# A nanobody against MutT

A binder for this site on MutT, a protein from Bacillota, has to meet two kinds of chemistry at once. Aromatic side chains form a water-avoiding patch, while charged groups nearby must find partners or stay hydrated.

The target sequence is: MERFLMAAAVIRDGDRVVLVQNRWAIGTFWSLPGGRIEPGEAAVDAVVREVREETGLQVRPGDLAYVLETFNRELNYQFLYLVFPAQVEGGALRAPEADEFTVDARWVPVDEIPRYMTWPVYRDTLLQYLGGDGRRYRLNRDAGLKPPQ

The starting nanobody is: DVQLVESGGGLVHPGGSLRLSCAASGRTDVIDSTGWFRQAPGKDREFVAAIRRIGNDTYYADSVQGRFTISRDNDKNSVYLQMNSLKPEDTAVYYCAAGRKGLYRRSESRVDYWGRGTQVTVSS

Co-folded model of the target and the binder:
Amino acid sequence: MERFLMAAAVIRDGDRVVLVQNRWAIGTFWSLPGGRIEPGEAAVDAVVREVREETGLQVRPGDLAYVLETFNRELNYQFLYLVFPAQVEGGALRAPEADEFTVDARWVPVDEIPRYMTWPVYRDTLLQYLGGDGRRYRLNRDAGLKPPQ
Amino acid sequence: DVQLVESGGGLVHPGGSLRLSCAASGRTDVIDSTGWFRQAPGKDREFVAAIRRIGNDTYYADSVQGRFTISRDNDKNSVYLQMNSLKPEDTAVYYCAAGRKGLYRRSESRVDYWGRGTQVTVSS
Repeated sequence: MERFLMAAAVIRDGDRVVLVQNRWAIGTFWSLPGGRIEPGEAAVDAVVREVREETGLQVRPGDLAYVLETFNRELNYQFLYLVFPAQVEGGALRAPEADEFTVDARWVPVDEIPRYMTWPVYRDTLLQYLGGDGRRYRLNRDAGLKPPQ
Repeated sequence: DVQLVESGGGLVHPGGSLRLSCAASGRTDVIDSTGWFRQAPGKDREFVAAIRRIGNDTYYADSVQGRFTISRDNDKNSVYLQMNSLKPEDTAVYYCAAGRKGLYRRSESRVDYWGRGTQVTVSS
């Protein structure tokens, strides 16, 4: 089973957060902006890089929001997501022109997140954090990437 | 700091099959995607297929979809291209390509490392 270290950002403006639309071979889906932490890269630097590439925003990461560990037995992988709150310091929200895997980026009202994010473990963990849940570590032993039908 | 070595090219009749291999060495941990481009005589180099490390997501050019299969063996740091139902139009030099970013959009601008190429010839 291959393991991936992932970094992602919660970027807020009032009651809105930034989500990105991904286009993978398994389909399209919405998520927090982020991606793989590259070898030799700090997690917070991966947040800054991925947010700029995927959204055009320049951000400053805060302290850790939460860690989400997920397993996908069908696809035979494990993700460890380090999720950081991030403050916008510049740029303007735009879809990336050259990113092969990210095709859209939007400010999404918190109450509309379930219309966008359809994987329960990723959606529910984000909503719990935004709702003030103090848990910093969350484990899901078989999350799957595809939306439930 | 990353070297890519292709093998498995050759001469085959139309309808035949070949399997190309790409062995990676050096700093292979920086690679996110590995794939294949090809160049026929007198033509621009074109995307053939790629596989992403996360999820083993696979991507194909329309001209090879359903005939070619890309796969990855992490233990051997190797990527394979199974080419079935080969046509004369598939005749080209096939280059292994790797990127620290995705190769999905068929863009050479995303390729960080190239192999030297292997000749595939499909002829009666």

Residues are numbered sequentially along each chain, without an antibody numbering scheme. All structures and binding outcomes here are computed rather than measured.

## The edge of CDR2 and the target's loops

The first candidate changes binder Thr58 to Ile, at a CDR2 position that only grazes target Ala25. In this variant, the binder's predicted hold on the target is weaker. No reliable pose emerges, so contacts cannot explain the loss, and threonine stays.

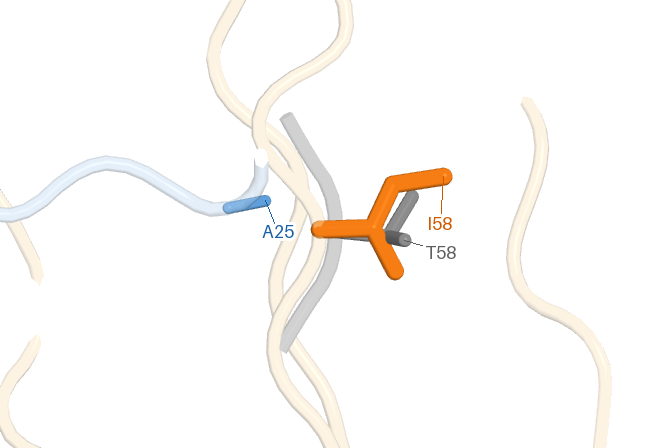
Thr58 to Ile, overlaid on the earlier pose near target Ala25, with the old side chain gray, the new one orange and target residues blue. Here and below, any dashes link polar atoms that lie close in one sampled model; the discussion ignores those that don't recur across predictions.

Next door, binder Tyr59 rests against target Ala25 and Phe101. From what the model says, changing Tyr59 to Arg likely enhances binding. Arginine keeps the Phe101 contact and hydrogen-bonds to the backbone of target Arg23. Its long chain and polar tip may suit a spot offering both a ring and exposed backbone. The replacement is carried forward.

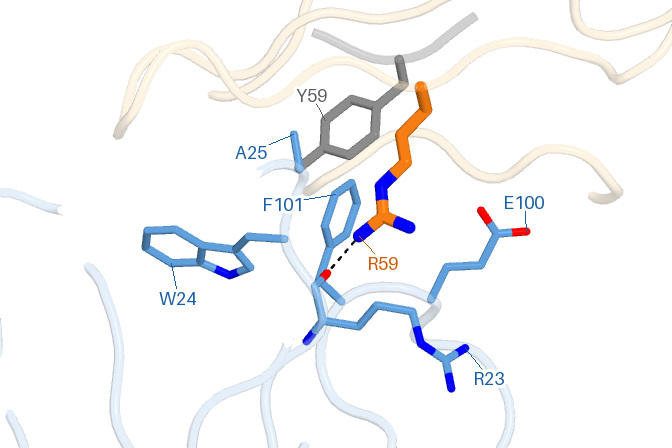
Tyr59 to Arg, with target Arg23, Trp24, Ala25, Glu100 and Phe101.

In CDR3, binder Tyr104 now lies along target Ala98, Asp99 and Glu100, hydrogen-bonding to the Ala98 backbone. If Tyr104 to Arg is introduced, the predicted verdict is improvement. Binder Arg104 and Arg110 both form salt bridges with target Glu100, suggesting that this acidic loop prefers a positive charge to a neutral ring. This becomes the best design so far.

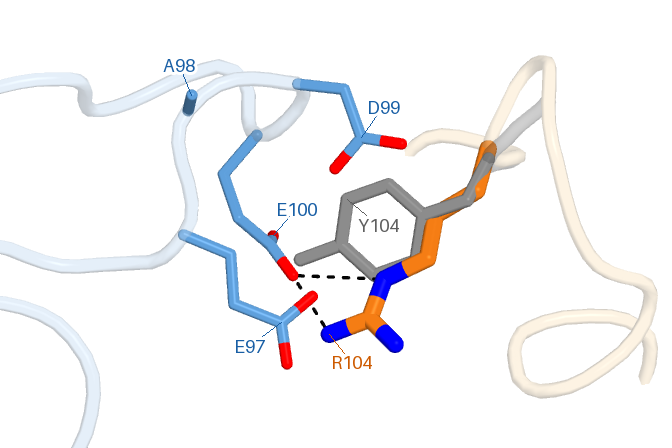
Tyr104 to Arg, beside target Glu97, Ala98, Asp99 and Glu100.

## The charged flank

Binder Lys101, also in CDR3, pairs with target Glu53 but sits near the like charge of target Arg49. In this model, Lys101 to Arg appears to leave the nanobody about equally good at binding. Arginine adds a salt bridge to target Glu38, yet remains close to Arg49. Either positive side chain seems adequate, and lysine stays.

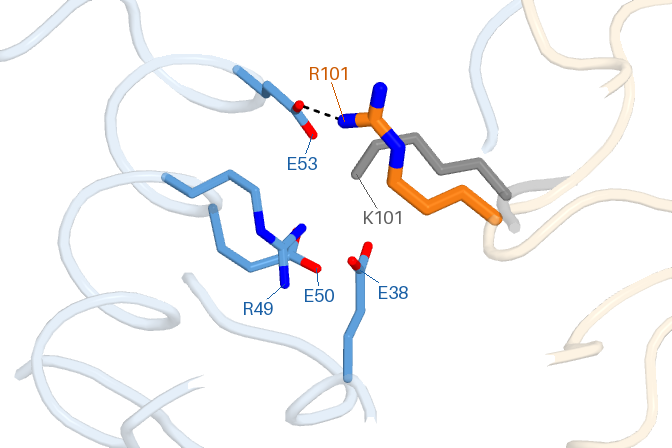
Lys101 to Arg, among target Glu38, Arg49, Glu50 and Glu53.

Binder Val30, in CDR1, leans on target Pro39. In the Val30 to Gln variant, the computed hold is essentially unchanged. Glutamine only brushes target Arg36 and Pro39, so the valine's nonpolar contact probably contributes little. The replacement is not adopted.

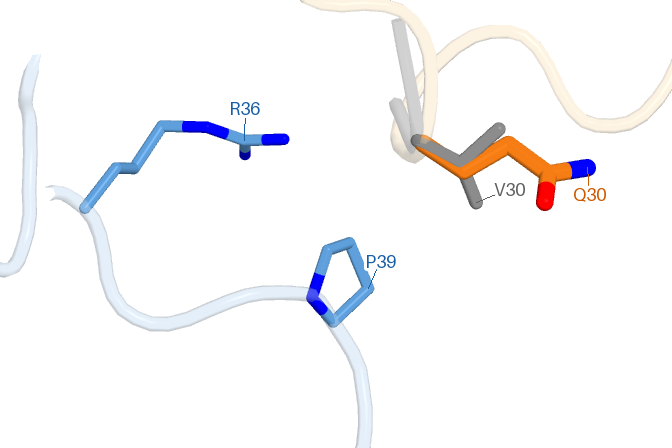
Val30 to Gln, near target Arg36 and Pro39.

## CDR2 and the aromatic patch

The next candidate changes Arg52 to Lys, where the binder's arginine lies against target Phe101. The model indicates that this likely diminishes binding greatly. Lysine keeps both the charge and the contact, so the contacts do not explain the drop. Arginine's flat guanidinium group may fit beside a ring better than a compact amine does. Arginine is retained.

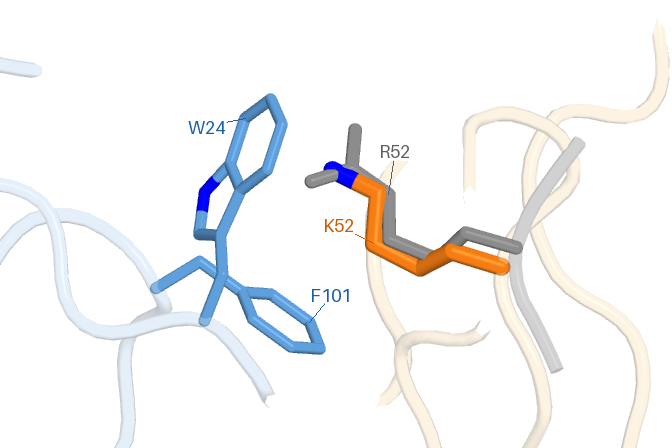
Arg52 to Lys, with target Trp24 and Phe101.

Binder Gly55 has no side chain and only skims target Trp24, Leu75, Tyr77 and Leu145. With Gly55 to Tyr, the prediction is an improvement. The ring contacts all of these, along with target Ile26, Phe79 and Trp119, and the residue's backbone hydrogen-bonds to Tyr77. Tyrosine apparently fills a vacant hollow and shields its nonpolar walls from water. It joins the best design so far.

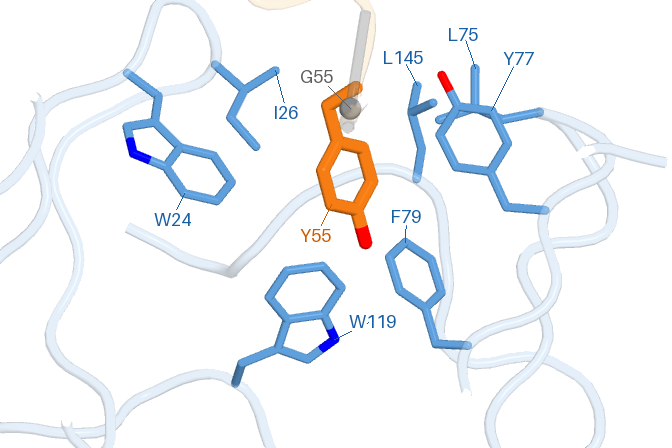
Gly55 to Tyr, among target Trp24, Ile26, Leu75, Tyr77, Phe79, Trp119 and Leu145.

Binder Arg59 now touches target Phe101 and hydrogen-bonds to the backbone of target Glu100. In this model, Arg59 to Asn appears to make a worse binder. Asparagine loses the hydrogen bond and scarcely reaches Phe101. Polarity without arginine's length or charge seems insufficient, and the candidate is set aside.

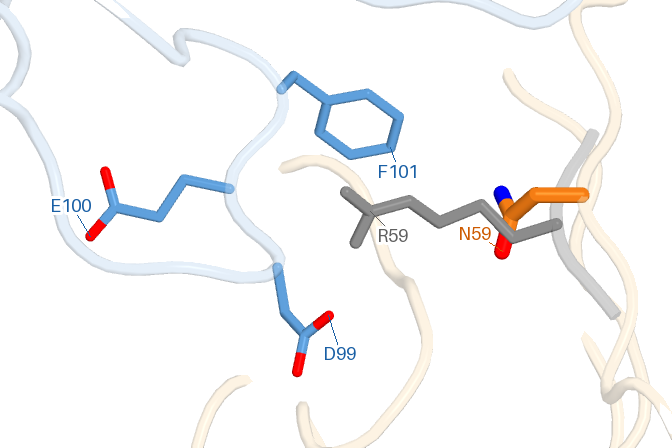
Arg59 to Asn, near target Asp99, Glu100 and Phe101.

Binder Ile54 nestles against target Trp24 and Phe79. In the Ile54 to Leu variant, the modelled hold is weaker. Leucine keeps those contacts and adds target Phe4, but binder Arg52 loses target Trp24 and binder Tyr55 loses target Trp119. Moving the side chain's branch point may unsettle its neighbors, so isoleucine stays.

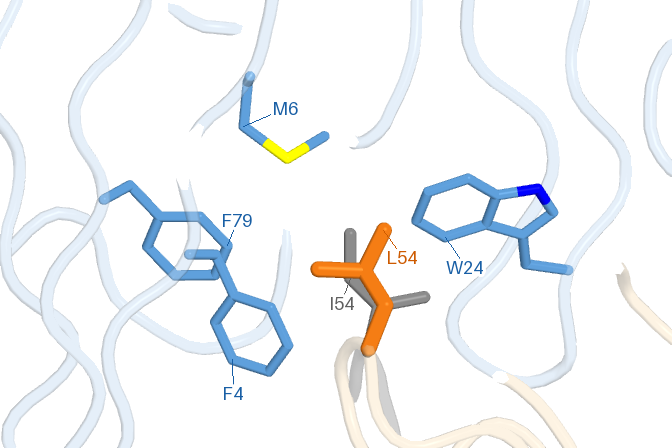
Ile54 to Leu, with target Phe4, Met6, Trp24 and Phe79.

Changing binder Arg59 to Tyr restores the starting residue in place of the arginine that meets target Glu100 and Phe101. According to the model, this likely diminishes binding. Tyrosine contacts target Trp24, Ala25 and Phe101 and hydrogen-bonds to the Ala25 backbone, but gives up the bond to Glu100. Since both tyrosine and asparagine trail arginine, a positive charge near the acidic loop may be what counts. Arginine remains.

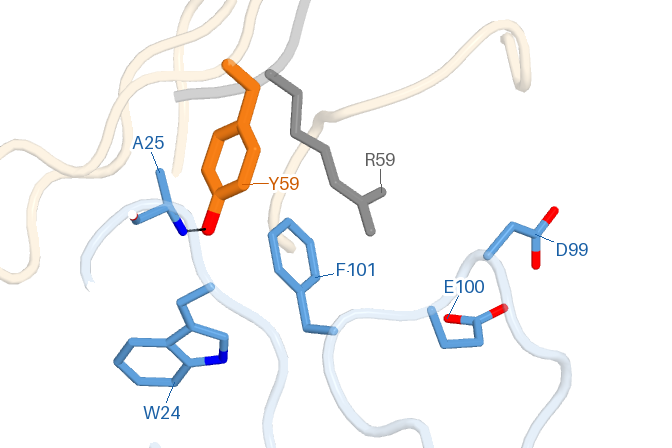
Arg59 to Tyr, with target Trp24, Ala25, Asp99, Glu100 and Phe101.

Binder Arg52 at this stage touches both target Trp24 and Phe101. If Arg52 to Trp is introduced, the computed verdict is impairment. Tryptophan keeps only Phe101, and the backbone hydrogen bonds from binder Asp29 to target Arg36 and from binder Arg53 to target Tyr77 disappear. The bulky rings may displace the surrounding loops, and the replacement is dropped.

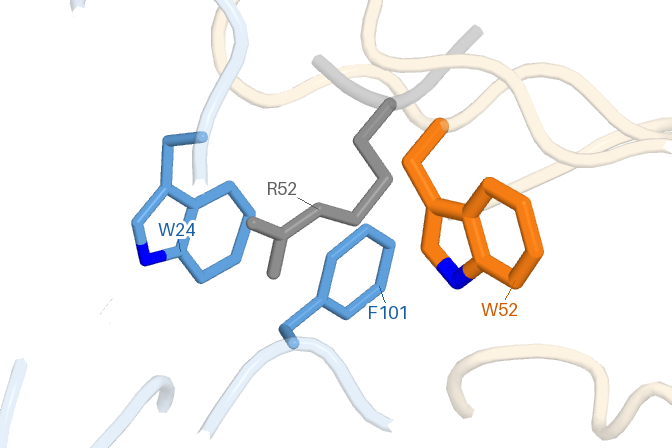
Arg52 to Trp, beside target Trp24 and Phe101.

The next replacement, Tyr55 to Val, shrinks the binder residue occupying the target's nonpolar hollow. It appears to leave the modelled nanobody worse at binding. Valine still touches target Trp24, Tyr77, Phe79 and Leu145, but loses Ile26, Leu75, Trp119 and the hydrogen bond to Tyr77. Like glycine, it seems too small for the space, so tyrosine stays.

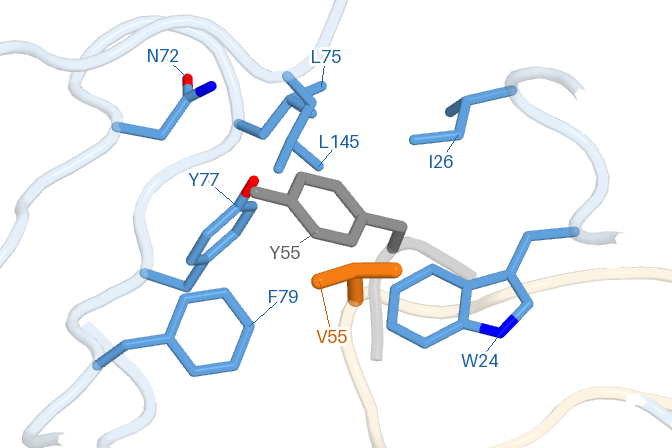
Tyr55 to Val, among target Trp24, Ile26, Leu75, Tyr77, Phe79 and Leu145.

Binder Asp57 contacts target Trp24 and hydrogen-bonds to the backbone of target Ala25. In the Asp57 to Glu variant, the predicted hold is far weaker. Glutamate touches both residues but loses the hydrogen bond. Its extra methylene probably misplaces the carboxylate, and aspartate is kept.

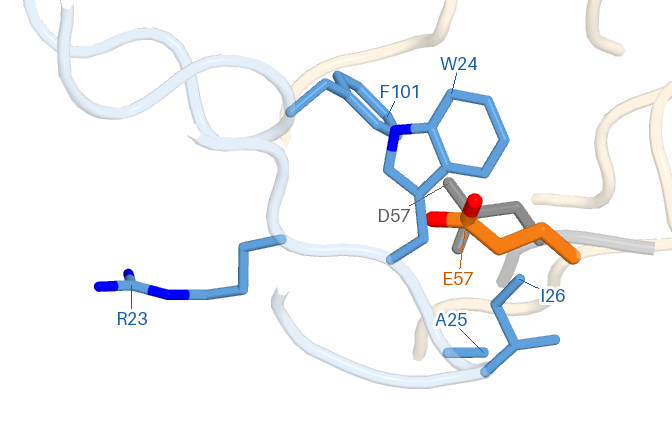
Asp57 to Glu, near target Arg23, Trp24, Ala25, Ile26 and Phe101.

Binder Arg53 forms a salt bridge with target Glu2, touches target Phe4 and bonds through its backbone to target Tyr77, though it lies near the like charge of target Arg36. From what the model says, Arg53 to His likely diminishes binding. Only the backbone bond survives. The shorter, mostly neutral histidine avoids the repulsion, but the lost contacts apparently matter more. Arginine stays.

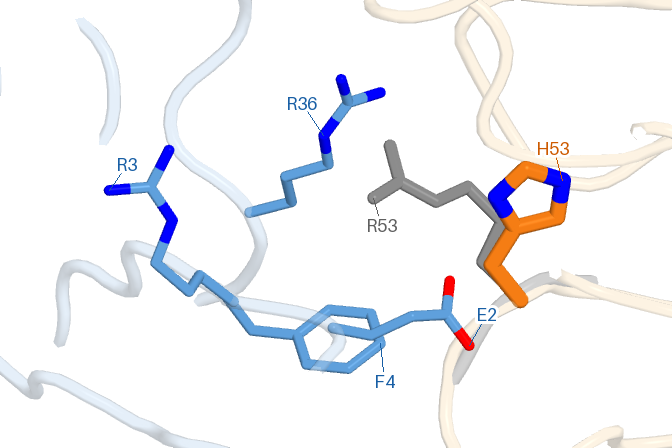
Arg53 to His, with target Glu2, Arg3, Phe4 and Arg36.

Changing binder Asp57 to Asn removes the charge while keeping the size of the residue that meets target Trp24 and Ala25. The predicted verdict is severe impairment. The hydrogen bond to Ala25 persists, but binder Asp29 and Arg53 lose their backbone bonds to the target. Taken with the glutamate result, this suggests that both length and charge matter, perhaps for holding CDR2 in shape. Aspartate is again retained.

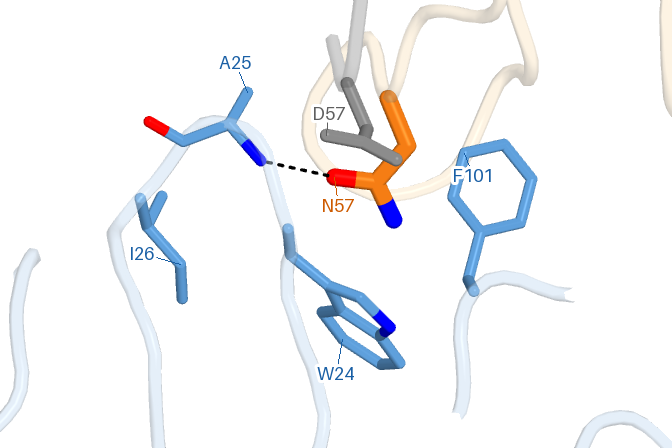
Asp57 to Asn, with target Trp24, Ala25, Ile26 and Phe101.

## CDR1 and CDR2 along the target's strands

Binder Asp32, in CDR1, touches target Arg36 without forming a salt bridge. In this model, Asp32 to Trp appears to make a better binder. Tryptophan keeps the Arg36 contact and reaches target Phe4, which binder Arg53 relinquishes. A broad ring can lie against both an aromatic and a positive side chain, which may explain the gain. The replacement is carried forward.

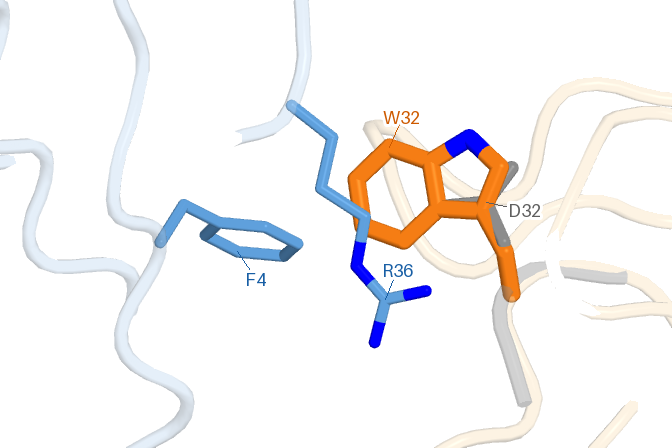
Asp32 to Trp, beside target Phe4 and Arg36.

Changing binder Arg52 to Gly removes the side chain that meets target Trp24 and Phe101. In this variant, the computed hold is much weaker. Glycine makes no lasting contact, and salt bridges from binder Arg59 to target Asp99 and from framework Arg72 to target Glu2 vanish. With lysine and tryptophan also falling short, arginine's combination of shape and charge seems important, and it stays.

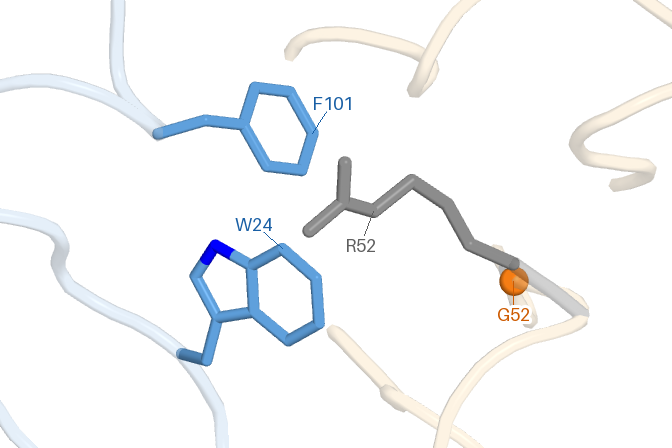
Arg52 to Gly, near target Trp24 and Phe101.

Another candidate changes binder Ile54 to Arg, at the position lodged against target Trp24 and Phe79. The model indicates that this likely diminishes binding sharply. Arginine keeps those contacts, adds target Met6 and hydrogen-bonds to target Tyr81, but binder Arg59 and Lys101 lose salt bridges to target Asp99 and Glu38, respectively. Burying a charge among nonpolar groups probably costs more than the new bond repays. Isoleucine is kept.

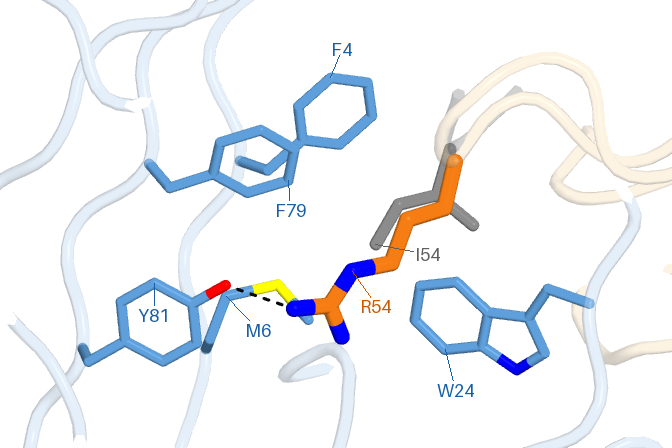
Ile54 to Arg, with target Phe4, Met6, Trp24, Phe79 and Tyr81.

## The assembled interface

The best design overall combines Asp32 to Trp, Gly55 to Tyr, Tyr59 to Arg and Tyr104 to Arg. It is predicted to bind far better than the starting nanobody, and its interface is modelled with confidence.

Its sequence is: DVQLVESGGGLVHPGGSLRLSCAASGRTDVIWSTGWFRQAPGKDREFVAAIRRIYNDTRYADSVQGRFTISRDNDKNSVYLQMNSLKPEDTAVYYCAAGRKGLRRRSESRVDYWGRGTQVTVSS

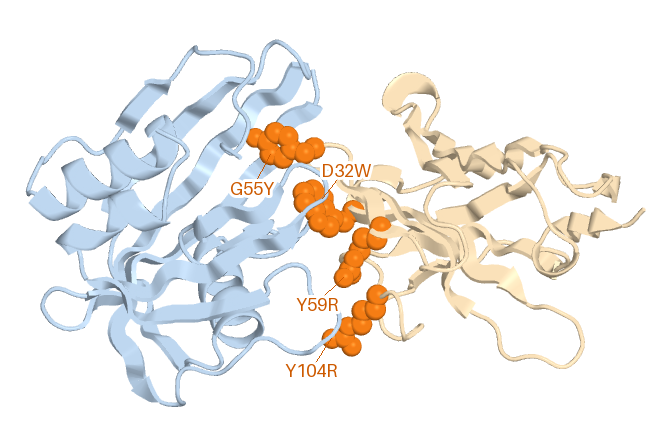
The whole final complex, with the target pale blue, the binder pale orange and side chains that differ from the start as orange spheres.

On the target's aromatic surface, the predictions favor close-fitting nonpolar partners: isoleucine at binder position 54, a large ring at 55 to fill the hollow, and tryptophan at 32 across target Phe4 and Arg36. They also favor arginine at binder position 52, against target Trp24 and Phe101, and aspartate at 57, against the target's Ala25 backbone.

Around this core, the predictions favor positive charge. Binder Arg53 pairs with target Glu2, while binder Arg59 and Arg104 engage the target's acidic loop from Glu97 to Glu100. Binder position 101 accepts lysine or arginine, and position 30 accepts valine or glutamine.

The models argue against a charge at binder position 54, a small residue at 55, isoleucine at 58, and neutral residues at 53 or 59. Above all, they discourage treating similar side chains as interchangeable in CDR2, where lysine for Arg52, and glutamate or asparagine for Asp57, bring large predicted losses.